Student: What are we starting from?

The target, a tRNA-splicing endonuclease from Methanopyri: MLCAGNGGKELPRAKVFEGGSLVSKDYEDLKRRYFGTEHGNVLFLDPFETVYLTEKGEIDPETPEGEPMSVEELLSFFERRRPGFRAGYVVYRDLTERGYVVKSGFKYGGRFRVYEEDPDREHSKYVVRVVEPDTELSTRDVLRATRLAHSVRKDFVLAVVEDVEEPRIEYVMWRWKRL

The starting minibinder: GNEGLTPDERAQKEERIARLRAQIRYTKMLLDNPAKYLEDAEEYRIVRAAYEDAKKALAETEAL

The two are predicted to dock like this:
Amino acid sequence: MLCAGNGGKELPRAKVFEGGSLVSKDYEDLKRRYFGTEHGNVLFLDPFETVYLTEKGEIDPETPEGEPMSVEELLSFFERRRPGFRAGYVVYRDLTERGYVVKSGFKYGGRFRVYEEDPDREHSKYVVRVVEPDTELSTRDVLRATRLAHSVRKDFVLAVVEDVEEPRIEYVMWRWKRL
Amino acid sequence: GNEGLTPDERAQKEERIARLRAQIRYTKMLLDNPAKYLEDAEEYRIVRAAYEDAKKALAETEAL
């Protein structure tokens, strides 16, 4: 008997939790593209990676109970724990679409370490901080961030998200200079 | 310990610790009720290995 089995490709299933998602099989392509962090034989995707790969049709996200989740359900789920997540996702997606490898900090949902190539072999090129137009930044904070970034050969970038529904992002690079 | 770490290195260590703790908590939840969350014994074994590896990684990270 000819069995058609899985004649097409099944997407990796991703179990969603507050820290992102867990993929227990069929993730080698994702790992090769620098998504996630592997522990044992499991790939852990962060929240931005989880939404992005779902939106691109590359993973099937689900609740721990196995119920499918949509992109909008993921956005709402992660935003409950990380205010400003939607603005962060807009920036994450934009940078990823530009060909960067983007890694988020767990503590700060709106900060990204941005790499031009393999993050395991190089330091990040940019530290990107996501802000909304009404965000107040002190000159002391900006000076500290820019001087620190300069001392470790990174560029500090503000990503100003004007509108998450029809995304408009302005990237403002701040460089510390001694004149 | 934390002696000798730059502020950036300390921040990265704290972020890694927080990420590992979330992963450990989640994998433990799955392992505590596998009939509810996991498909079979193979998936249980895979997730248990991830749980144990994350615990080792946490202990190593905290020791730096």

Tutor: The binder is two helices joined by a loop. Its first helix lies against the target's F106, F44 and F17, its loop reaches the target's P64 and E65, and its second helix meets target residues H39, N41 and V42. All structures here, and all verdicts on binding, come from computation rather than measurement.

Student: The binder's E43, on the second helix, grazes the target's K15 and S24. What does E43D do?

Tutor: Predicted affinity falls, and the variant has no reliable pose. Aspartate keeps the charge with less reach, but such faint contacts hardly explain the loss.

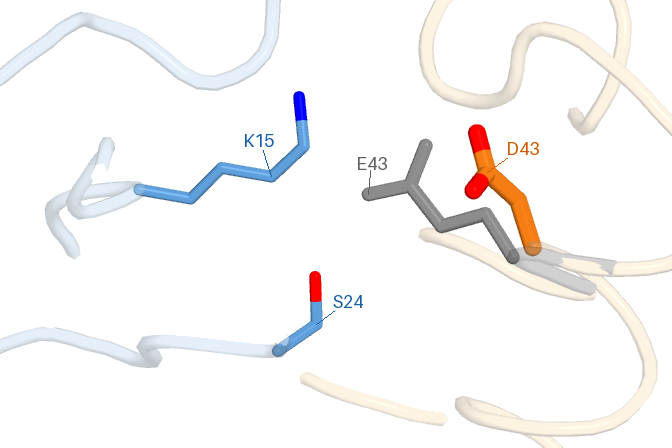
E43D laid onto the earlier pose near target K15 and S24, with the old side chain gray, the new one orange and target residues blue. The close-ups each come from a single predicted structure, whose polar contacts are dashed; the discussion ignores those that don't recur across predictions.

Student: Nearby, the binder's I46 rests on the target's N41. What about I46K?

Tutor: The modelled interface improves greatly. Lysine hydrogen-bonds to the backbone of the target's S24, so a long side chain with a donor at its tip seems to suit this polar spot. This variant becomes the parent sequence.

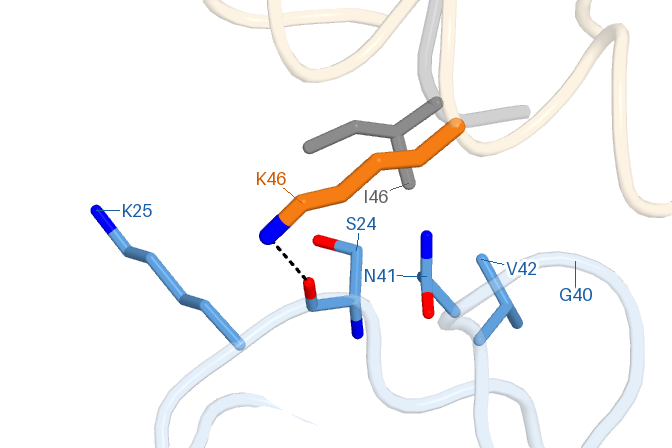
I46K with target S24, K25, G40, N41 and V42.

Student: R25, on the binder's first helix, forms a salt bridge with the target's E18. And R25F?

Tutor: It is predicted to bind far worse, with no dependable placement. Phenylalanine cannot pair with a carboxylate, which suggests the bridge is an anchor.

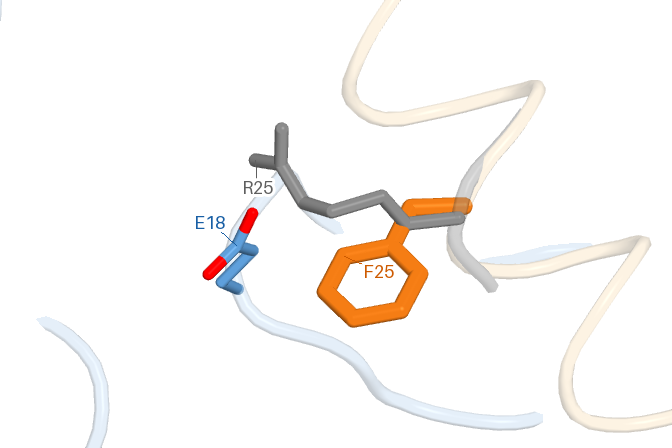
R25F laid onto the earlier pose beside target E18.

Student: In the binder's loop, Y37 lies against the target's P64 and E65, and its backbone hydrogen-bonds to the target's K15. How does Y37D fare?

Tutor: Predicted affinity falls sharply. The backbone bond survives, but the packing goes, and the binder's Y26 and M29 also leave P64. The ring probably supports that whole cluster.

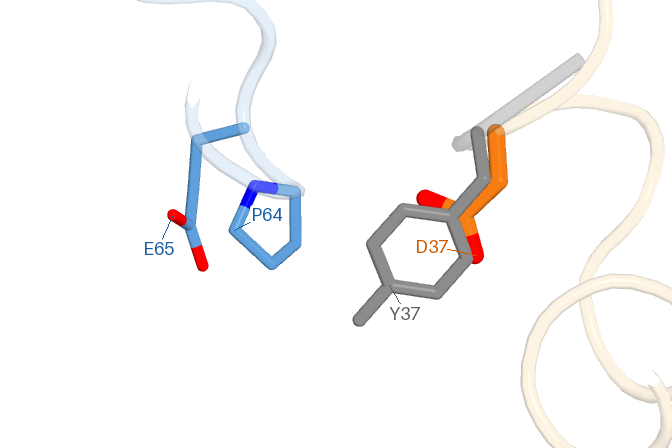
Y37D with target P64 and E65.

Student: And Y37I, which puts a hydrophobic side chain in the ring's place?

Tutor: The modelled interface deteriorates. Isoleucine still touches the target's P64, but loses E65 and the backbone bond to K15. Hydrophobicity alone appears insufficient.

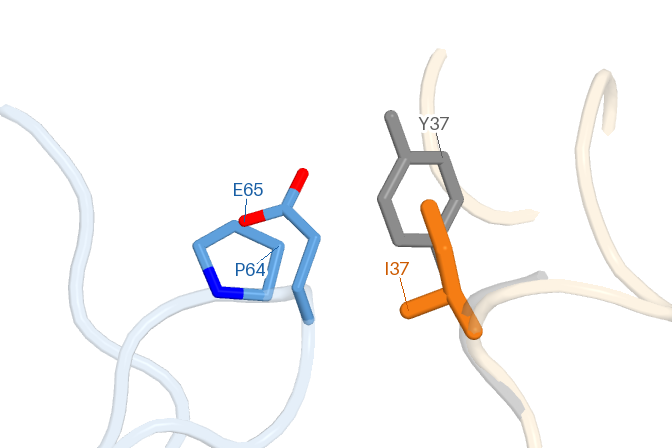
Y37I with target P64 and E65.

Student: The binder's Y26 nestles among the target's K15, F17, L22 and P64. What happens with Y26F?

Tutor: Predicted affinity rises. The ring keeps those neighbours, and the binder's D53 gains a hydrogen bond to the target's H39. This largely nonpolar pocket may prefer a ring with no hydroxyl to bury. The swap joins the parent sequence.

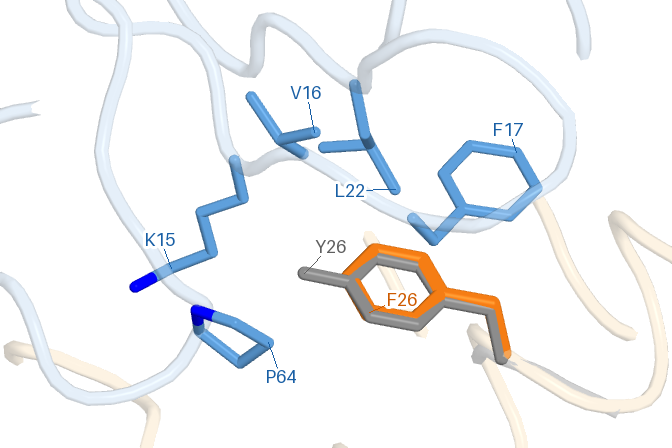
Y26F with target K15, V16, F17, L22 and P64.

Student: What about D8E and Q23Y together? In the first helix, D8 touches the target's L148, and Q23 its F17 and F44.

Tutor: The pair is predicted to bind better, and both swaps are carried forward. E8 stays on L148, while Y23 keeps both phenylalanines and adds the target's H39. A ring among aromatic neighbours is a plausible gain, but neither swap is tested alone, so the credit cannot be assigned.

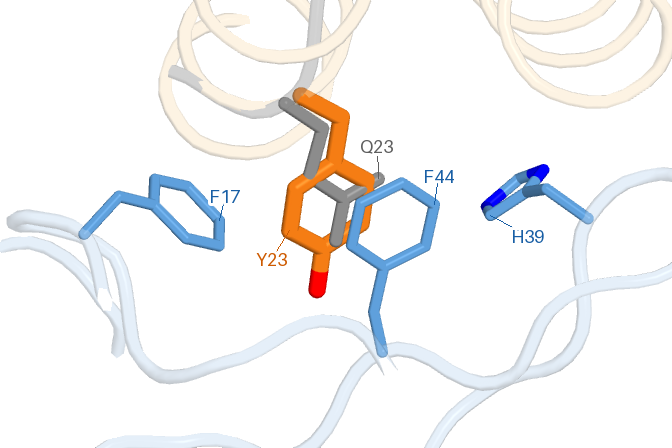
Q23Y with target F17, H39 and F44.

Student: Back at the binder's Y37, against the target's P64 and E65, what does Y37F do?

Tutor: Predicted affinity holds steady. Phenylalanine preserves the packing and the backbone bond, implying that the ring matters and the hydroxyl is dispensable. The parent sequence keeps tyrosine.

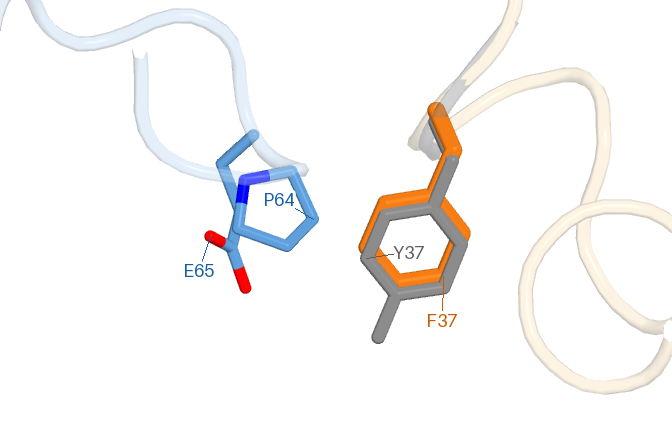
Y37F with target P64 and E65.

Student: A49, on the binder's second helix, only brushes the target's G40 and N41. And A49E?

Tutor: It is predicted to bind worse. Glutamate gains a hydrogen bond to N41, but far away the binder's E15 leaves the target's F106 and K107 and pairs with its R113. That rearrangement may outweigh the new bond.

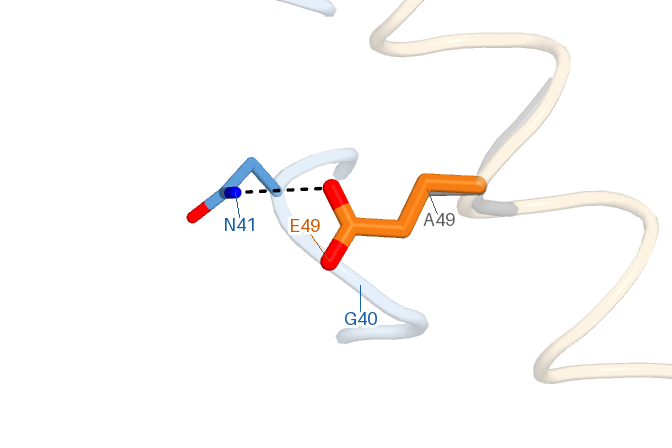
A49E with target G40 and N41.

Student: The binder's A22 sits on the target's F106. How about A22F?

Tutor: The modelled interface is about as good as before. The ring adds the target's E18 and G19, while the binder's E15 loses its backbone bonds to target F106 and K107. Gains and losses may cancel, and alanine stays.

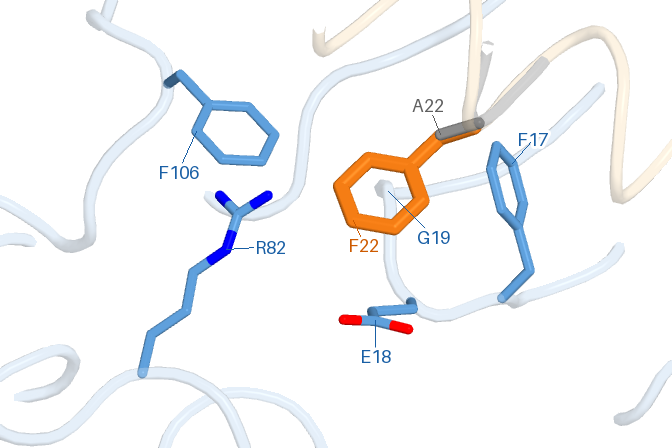
A22F with target F17, E18, G19, R82 and F106.

Student: The binder's A54 is just within reach of the target's H39. What comes of A54S?

Tutor: Predicted binding hardly changes, so the swap is left behind. Serine only skims the target's H39 and F44, probably too peripherally to count.

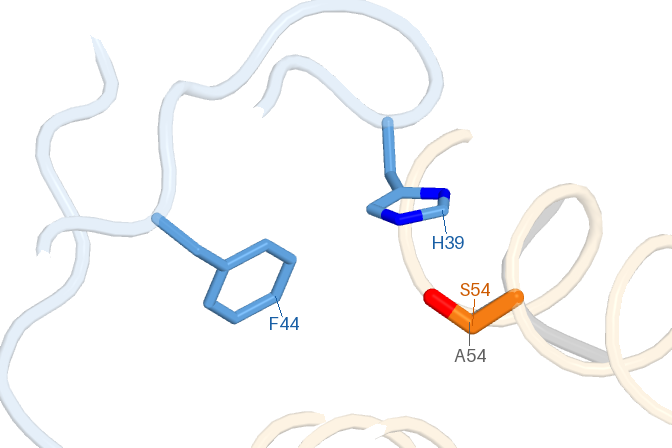
A54S with target H39 and F44.

Student: The binder's R19 bonds to the backbone of the target's S104 and leans on its F106, while R25 pairs with its E18. What of R19L with R25D?

Tutor: The modelled interface deteriorates badly. Leucine keeps F106 but loses the hydrogen bond, and aspartate finds no lasting partner. An acid facing E18 is a likely culprit, in line with R25F, though either swap could contribute.

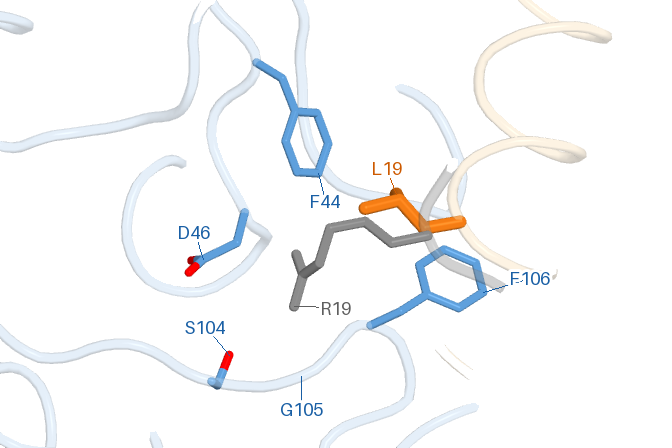
R19L with target F44, D46, S104, G105 and F106.

Student: And Y37E, replacing the binder's ring on the target's P64 and E65 with the longer acid?

Tutor: Predicted affinity falls. The backbone bond remains, but the packing is lost and a negative charge now sits near E65. Repulsion probably compounds the missing ring.

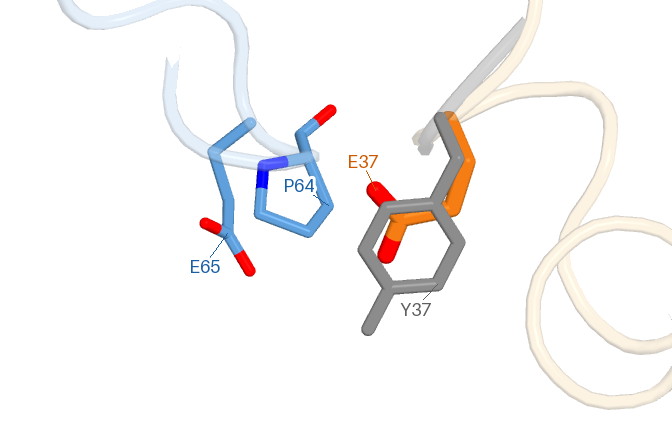
Y37E with target P64 and E65.

Student: Next door, the binder's L38 makes only glancing contact with the target's K15. What does L38D do?

Tutor: This variant is predicted to bind worse. Aspartate makes no persistent contact, and the binder's Y37 lets go of target K15, P64 and E65. Leucine may help hold the loop in shape.

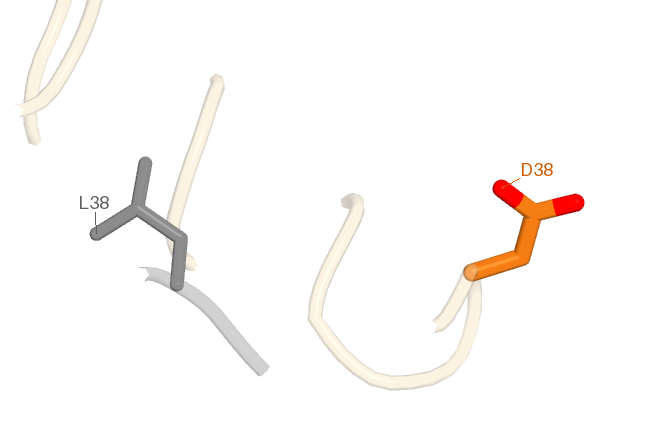
L38D, with the old binder laid onto the new pose and no target residue near enough to draw.

Student: On the second helix, the binder's A50 packs against the target's V42. And A50N?

Tutor: Predicted affinity drops steeply, and no trustworthy pose emerges. A larger, polar side chain probably fits poorly where the helix lies close against valine.

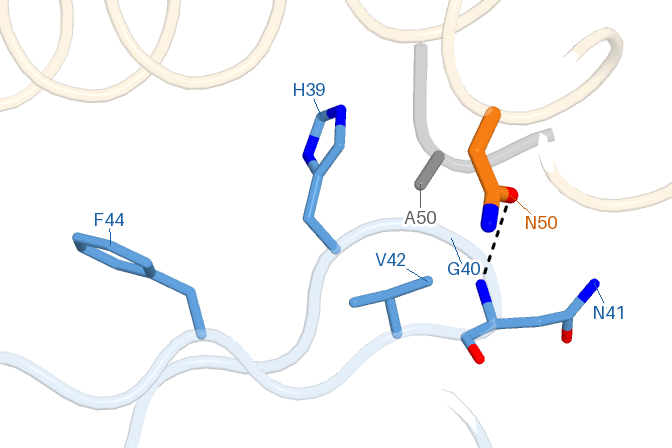
A50N with target H39, G40, N41, V42 and F44.

Student: The binder's A18 also touches the target's F106. What about A18M?

Tutor: Predicted binding is essentially unchanged. Methionine also reaches the target's K107, but the binder's E15 loses its backbone bonds to F106 and K107, perhaps an even trade. The parent sequence stands.

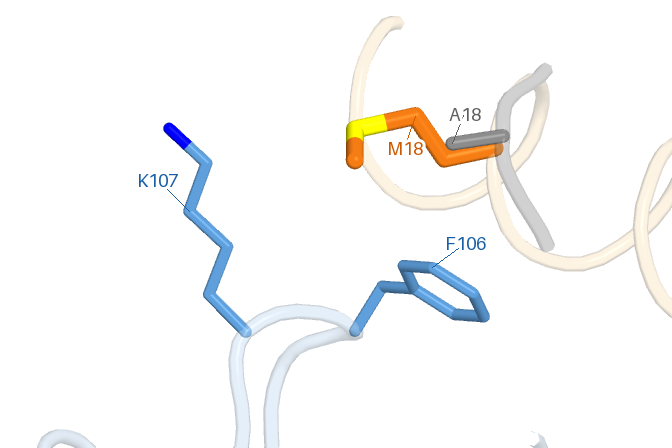
A18M with target F106 and K107.

Student: And A18N, at that same contact with the target's F106?

Tutor: The modelled interface neither improves nor deteriorates appreciably. Asparagine still touches F106, though the binder's E15 slips off the target's K107. The position seems tolerant, and alanine is retained.

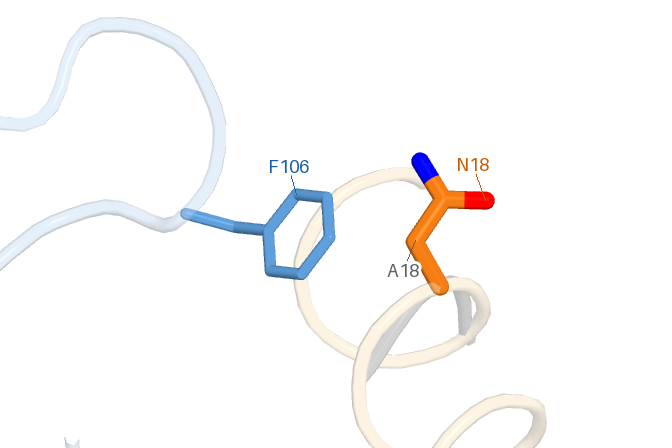
A18N with target F106.

Student: Which design comes out best overall?

Tutor: The one carrying I46K, Y26F, D8E and Q23Y. It has a confidently modelled interface and is predicted to bind far better than the start.

Its sequence: GNEGLTPEERAQKEERIARLRAYIRFTKMLLDNPAKYLEDAEEYRKVRAAYEDAKKALAETEAL

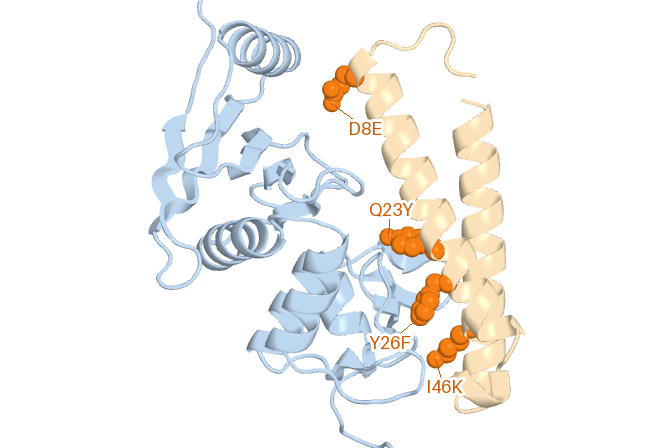
The final complex, with the target pale blue, the binder pale orange and the side chains that differ from the start as orange spheres.

Student: So what does this target want from a binder?

Tutor: The predictions favor aromatic rings at the centre: phenylalanine at binder position 26, among the target's K15, F17, L22 and P64, and tyrosine or phenylalanine at 37, over its P64 and E65. Tyrosine at 23, beside the target's F17, H39 and F44, is supported only in combination with E8.

Around that core, they favor lysine at binder position 46 for the target's S24 backbone and arginine at 25 for its E18. The binder's R19 bonds to the target's S104 backbone, though its own worth is not isolated. Binder positions 18, 22 and 54 tolerate the swaps tried without predicted gain.

On the binder, the predictions argue against losing the positive charge at 25 or the ring at 37, placing acids at 37, 38 or 49, shortening E43, and replacing the small alanine at 50 with a larger polar side chain.